# Fitting a helical minibinder to a bacterial PIN domain

This site on a bacterial PIN domain-containing protein posed a mixed chemical problem. Its helices exposed leucine, isoleucine and phenylalanine close to lysine, arginine and acidic side chains, so a binder had to cover nonpolar surface while leaving charged groups with water or a partner.

Target sequence: MHVLIDTNVVLDVLLNRYPFAHDAITIFKLPESVAYKYISASAVTDIYYIAYRELRDKQKVKDIIIRLLSIIHIADISEEDILFALNSDWNDFEDSVQNAVAESHNFDAIITRNSADFKKSNVNILSPKDFLQFISKN

Starting minibinder, 83 residues: QDSEELERLQRQAEIFTEAQRAIRERGGDEDQFREFRYYTLLFLLAGDNPEEERRVVEEYAEKMKGTEAYELTKDYFRELLAQ

Co-folded model of the target and the binder:
Amino acid sequence: MHVLIDTNVVLDVLLNRYPFAHDAITIFKLPESVAYKYISASAVTDIYYIAYRELRDKQKVKDIIIRLLSIIHIADISEEDILFALNSDWNDFEDSVQNAVAESHNFDAIITRNSADFKKSNVNILSPKDFLQFISKN
Amino acid sequence: QDSEELERLQRQAEIFTEAQRAIRERGGDEDQFREFRYYTLLFLLAGDNPEEERRVVEEYAEKMKGTEAYELTKDYFRELLAQ
């Protein structure tokens, strides 16, 4: 199962955002035998900025991101993905880019707390909680 | 087996969130708190790798021994490793 993790779910872990961090942390610890986890390439720059505010140390931020990338894969963003997003009618451009990436990679789901923001998606939209419930049934 | 592993991961998440909350409530040295936060992130991001989890805890202990932050936090890491 291949899933795109919304940038906000990654930030729930990095910022320890209660109560959301609990399920986000659990998802990060899942082995690849259960799910292949992805973030969009654009998420990495956002993560760097937020992690720097938290840690105030460039080398530590690099270490965190390198570690993150040992358990989560980057999904590339093509010119076609950007053009698809620009031609779509979404309220949030970043969300439309994440959706375009998920569609072009044929991912099985997008994992996000904000399912309403993704209601126009053709991809299955799961909350962190619903995803974990789906996994636990096997 | 899989449900037991998921429960184990959920217990780790609970310990982590409680530790962060408890340390925030005590206050203290911001630099030491940032070190604790850095090492908890390294622990969480070790994935399914118990040897790396142990390495992170050992490095934290070596760097932070003698500090108040270490004395307040060492039992949380011990509890995390026990899961």

All structures and all gains or losses in binding described here were computed, and none was checked by experiment.

In the starting model, binder helix 1 lay along target H22, I25 and T26. Helix 2 set L41, L42, L44 and L45 against a nonpolar patch that included target L14, I25, F28 and I64, and helix 3 supplied salt bridges at the rim. Each variant was made from, and compared with, the working design, meaning the best one so far.

## The surface around target I25

A13V left predicted binding about the same. In helix 1, the alanine had rested against target H22 and I25, and valine additionally reached A21. Nearby contacts shifted, with binder L9 losing target L30 and binder Q10 losing target T26, so the extra bulk may have traded one fit for another. Alanine stayed.

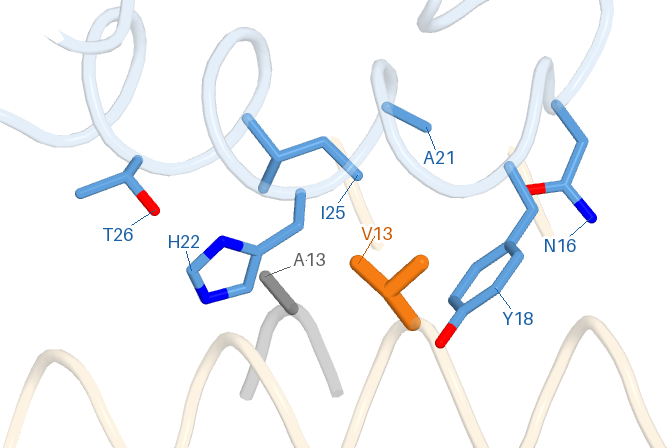
Binder mutation A13V, with the old side chain gray, the new one orange, and target residues including A21, H22 and I25 blue. Dashes in these pictures mark polar contacts in a single prediction; some don't hold up in repeat predictions, and the text doesn't count them.

L44I was predicted to strengthen binding. Leucine at this helix 2 position had touched target I25, whereas isoleucine also met V13 and F28. Binder L6, T17 and L41 picked up target L132, Y18 and V13, respectively. Since the two side chains are isomers, the benefit probably came from shape, with branching nearer the backbone suiting this patch. I44 entered the working design.

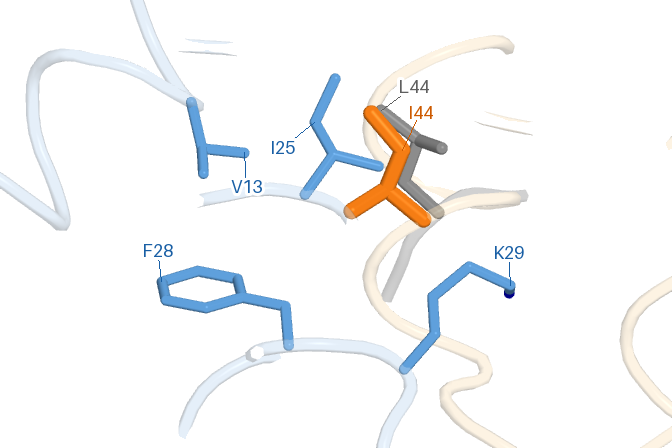
Binder mutation L44I beside target V13, I25, F28 and K29.

Weaker binding was predicted for F16D/E35L. In helix 1, the F16 ring had covered target I25, which aspartate only grazed. In helix 2, leucine still lay against target K60 but could not form the salt bridge that E35 had made. Lost nonpolar packing, lost charge pairing or both could have been responsible, and neither mutation was kept.

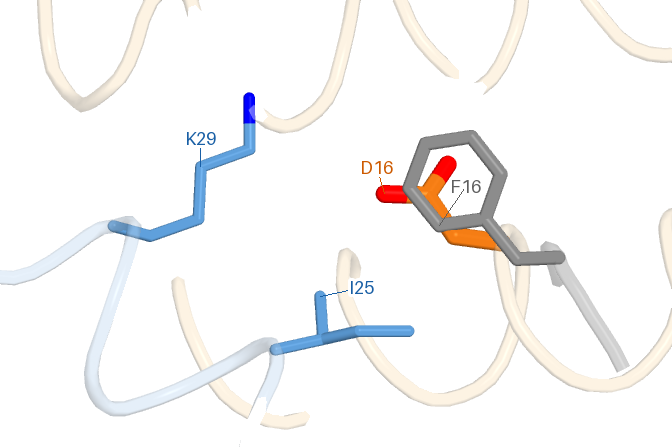
Binder mutation F16D beside target I25 and K29.

Q10H/F43Q was also predicted to weaken binding. Q10 in helix 1 had contacted target H22 and T26, with a backbone hydrogen bond to H22. Histidine retained only T26, and binder L6 lost target L132. Position 43 in helix 2 kept its backbone hydrogen bond to target K29. The visible losses lay along helix 1, although removing the F43 ring could also have mattered. The pair was dropped.

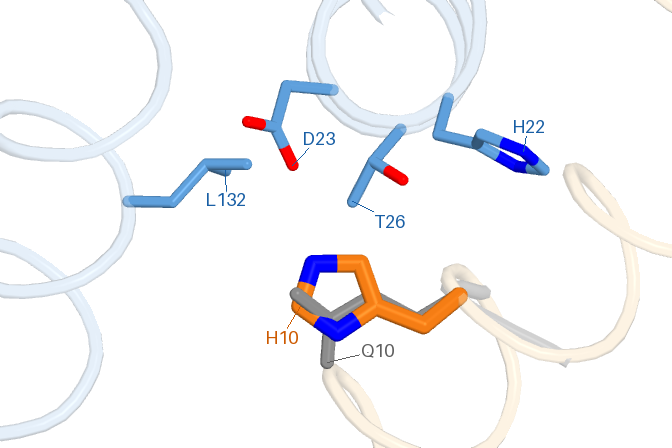
Binder mutation Q10H beside target H22, D23, T26 and L132.

## The rim and the binder's N-terminus

With L9F, modelled binding hardly changed. Leucine in helix 1 had leaned on target K29 and L30, and phenylalanine extended that contact to T26. The site appeared to accommodate a ring without rewarding it, and the working design retained L9.

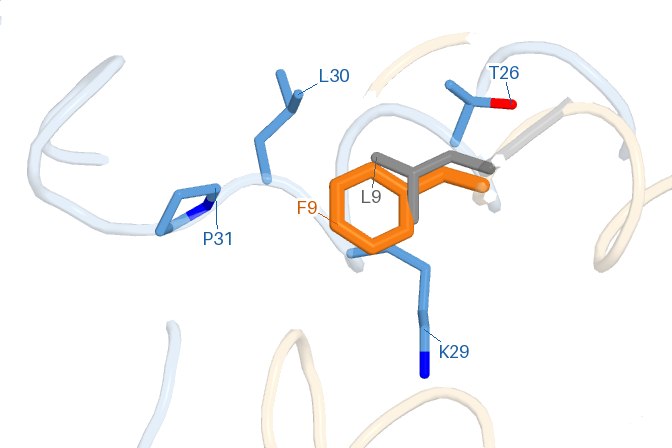
Binder mutation L9F beside target T26, K29, L30 and P31.

R55Q made no clear difference to predicted binding. The helix 3 arginine had sat near the similarly charged target R67, while glutamine made no lasting contact. Binder L6 and T17 also lost target L132 and Y18. Any repulsion may have been mild, as flexible charged side chains can move apart and be screened by solvent. R55 remained.

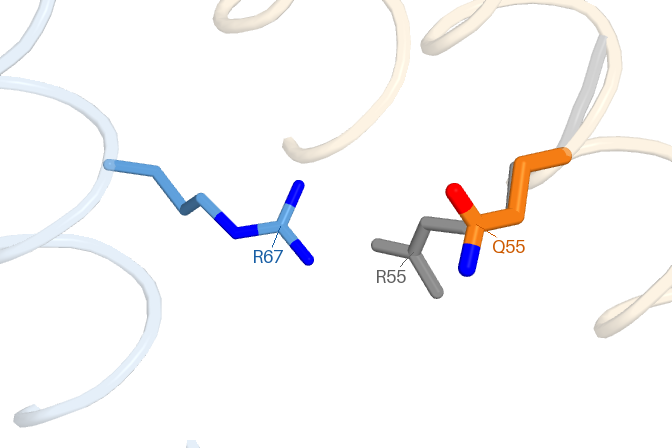
Binder mutation R55Q beside target R67.

Q1M was predicted to strengthen binding. The N-terminal glutamine had no stable partner, but methionine settled against target L30, V34 and I135, and its backbone formed a hydrogen bond with that of I135. A flexible nonpolar side chain plausibly anchored the loose chain end on this hydrophobic surface. M1 was carried forward alongside I44.

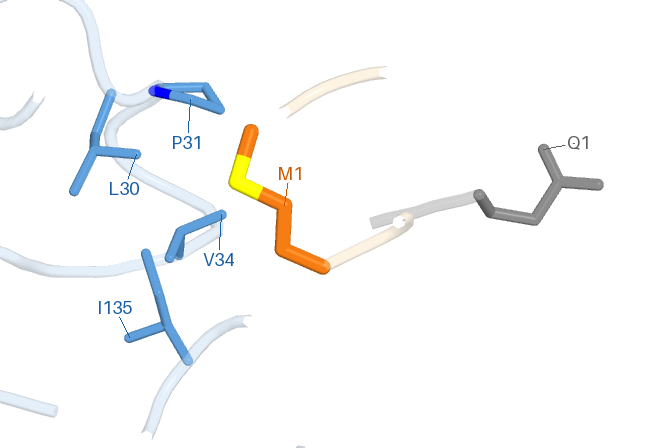
Binder mutation Q1M, with the old binder overlaid on the new pose, beside target L30, P31, V34 and I135.

S3R was neutral for computed binding. Neither serine nor arginine at this early helix 1 position held a contact with the target, so the added length and charge apparently had nothing to act on. The mutation was not adopted.

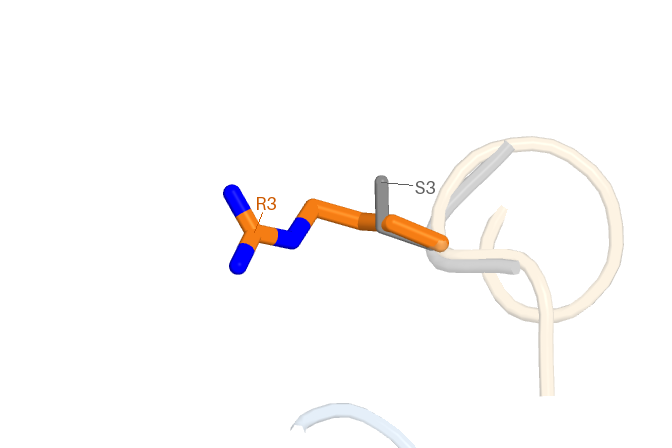
Binder mutation S3R, with no target residue near enough to be drawn.

## The central patch and the loop at target N16

E14K/I44E was predicted to weaken binding sharply. Position 14 in helix 1 only brushed target H22, whichever charge it carried. At position 44, glutamate kept target I25 but lost V13 and F28. Hydrogen bonds from binder Q20 to target N16 and from binder R37 to the target V13 backbone also disappeared. Stripping water from a carboxylate in a nonpolar patch was the likeliest cost, though the effect of E14K was not separated out. Both mutations were discarded.

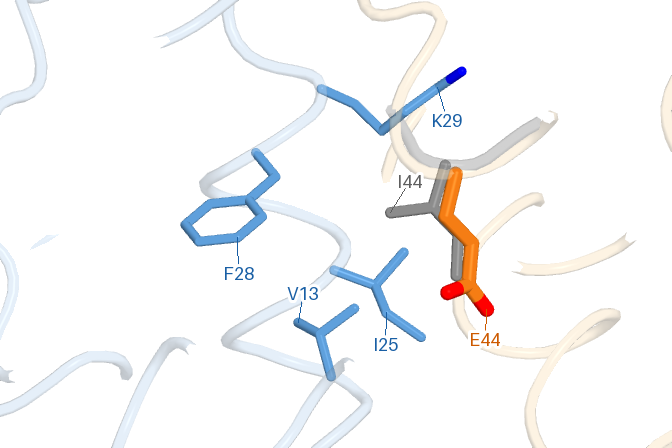
Binder mutation I44E beside target V13, I25, F28 and K29.

For T17Q/Q20Y, the prediction was stronger binding. In helix 1, T17 had touched target Y18, and the longer glutamine instead formed a hydrogen bond with target N16. Tyrosine at position 20 gave up Q20's hydrogen bond to N16 but still lay against that residue. The pair may have divided the work, one supplying a polar partner and the other a broad surface. Neither could be credited alone, and both joined the working design.

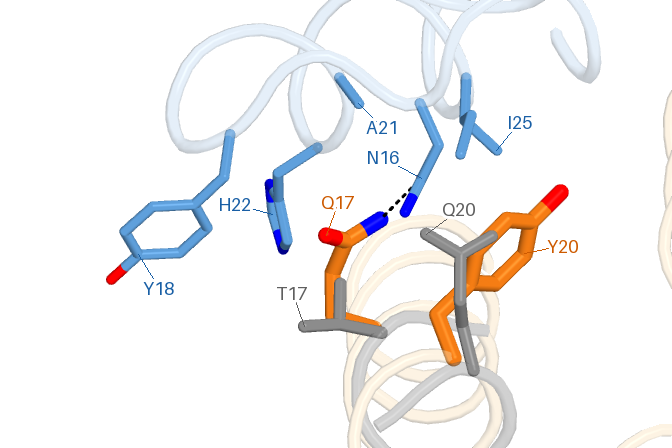
Binder mutations T17Q/Q20Y beside target N16, Y18, A21, H22 and I25.

S3R, applied to this updated design, again left predicted binding essentially unchanged. Position 3 still had no consistent partner on the target with either side chain, and serine was retained.

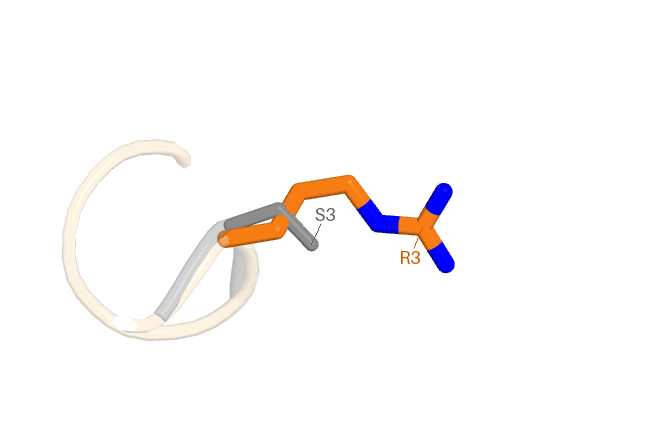
Binder mutation S3R, with no target residue within drawing range.

Q17V/Q32E had little effect on expected binding. Valine exchanged the hydrogen bond to target N16 for contact with target H22, while position 32 in helix 2 engaged the target neither before nor after. Binder R34 also came near the like charge of target R56. The Q17 hydrogen bond thus seemed replaceable, perhaps because the new packing compensated. The working design kept Q17 and Q32.

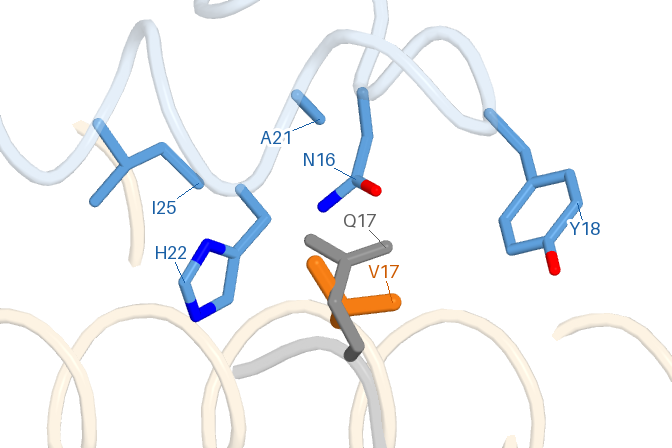
Binder mutation Q17V beside target residues including N16, A21 and H22.

## Polar and charged edges

In the current background, R55Q was again predicted to leave binding about where it was. Glutamine removed the positive charge near target R67 without finding a partner. Elsewhere, binder R37 regained its hydrogen bond to the target V13 backbone, and binder R34 approached the positive charge of target R56. These shifts brought no evident net benefit, so arginine stayed.

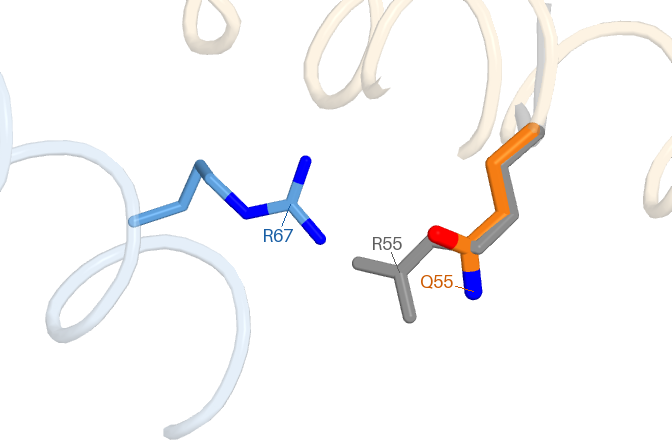
Binder mutation R55Q with target R67.

Y20H neither strengthened nor weakened predicted binding appreciably. Histidine lay against target N16 as tyrosine had and added a hydrogen bond to it, while binder R34 again neared the charge of target R56. Either ring appeared adequate, possibly because a hydrogen bond at an edge largely replaces one to water. Y20 was kept.

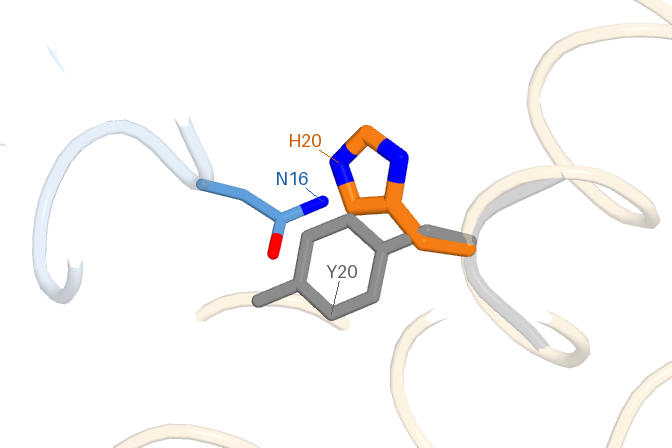
Binder mutation Y20H beside target N16.

F16Y/G47Y was predicted to weaken binding. Y16 preserved contact with target I25 and added packing and a hydrogen bond to target K29. In the loop after helix 2, Y47 spread across target K29, L30 and P31, but the backbone hydrogen bonds from binder positions 47 and 43 to K29 vanished, as did binder D48's contact with P31. Glycine may have allowed a close backbone approach that tyrosine obstructed, although Y16 could also have redirected the lysine. Neither mutation was carried forward.

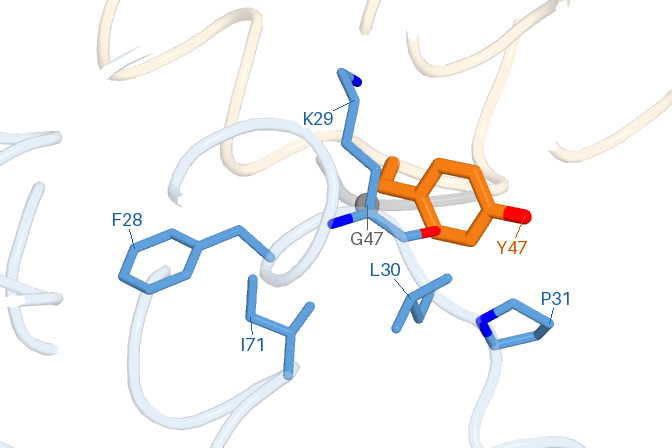
Binder mutation G47Y beside target residues including K29, L30 and P31.

Predicted binding held steady with E35Q. The salt bridge from helix 2 to target K60 became a hydrogen bond, suggesting that a neutral polar partner served this lysine about as well as a charged one. E35 remained in the working design.

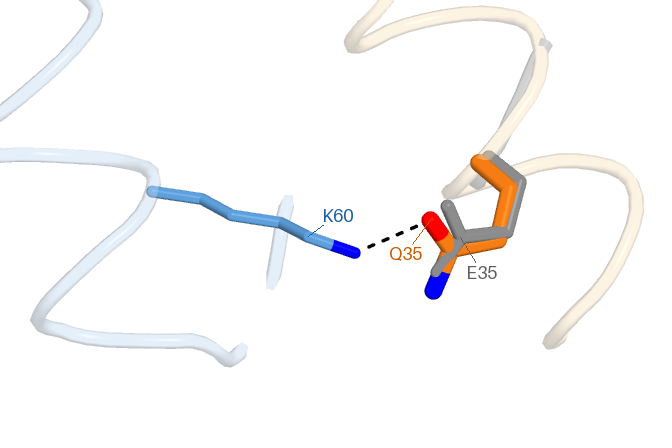
Binder mutation E35Q beside target K60.

F43W produced no appreciable change in modelled binding. Tryptophan preserved the backbone hydrogen bond to target K29 and also pressed against that residue. Other contacts moved both ways: binder M1 and F16 reached target P31 and N16, while binder Q10 and R34 lost target T26 and L55. The larger ring seemed merely tolerated and was not adopted.

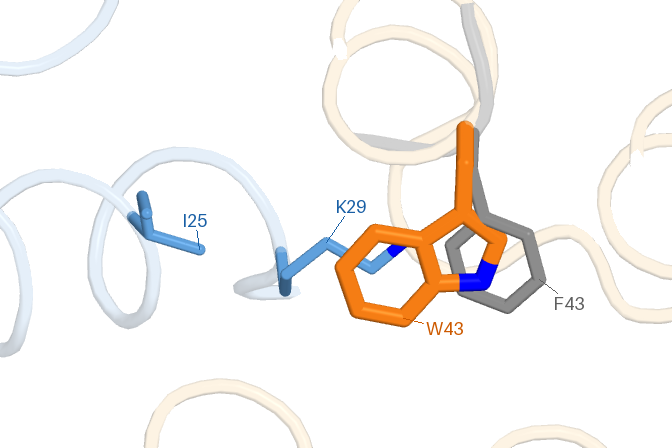
Binder mutation F43W beside target I25 and K29.

## The whole interface

The best design overall carried Q1M/T17Q/Q20Y/L44I. It was predicted to bind much more strongly than the start, and its interface was modelled with confidence.

Final sequence: MDSEELERLQRQAEIFQEAYRAIRERGGDEDQFREFRYYTLLFILAGDNPEEERRVVEEYAEKMKGTEAYELTKDYFRELLAQ

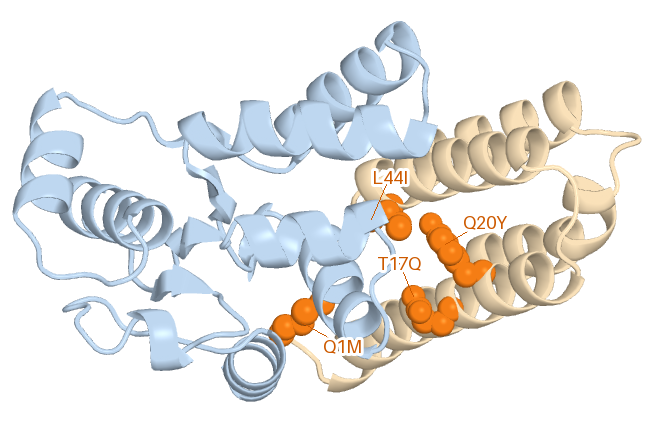
The final complex, with the target pale blue, the binder pale orange and side chains that differ from the start shown as orange spheres.

For this target, the predictions favored a nonpolar center on binder helix 2, with isoleucine at position 44 against target V13, I25 and F28. Binder Y38, L41, L42 and L45 covered the adjoining surface around target I64, and binder R37 paired with target E54, although none of these was varied. Methionine at binder position 1 extended the interface to target L30, V34 and I135.

At the edges, the predictions favored binder Q17 and Y20 together beside target N16, with valine at 17 or histidine at 20 also tolerated. Glutamate and glutamine at binder position 35 both suited target K60. Larger side chains at binder positions 9, 13 and 43, and charge changes at 3 and 55, offered no clear advantage.

The predictions argued most strongly against the variant that put a charge at position 44. They also favored keeping binder Q10 by target H22, F16 over target I25, and G47 in the loop whose backbone met target K29. Each of these cautions was inferred from paired mutations, but together they suggested avoiding charge on the nonpolar patch and bulk that displaces backbone hydrogen bonds.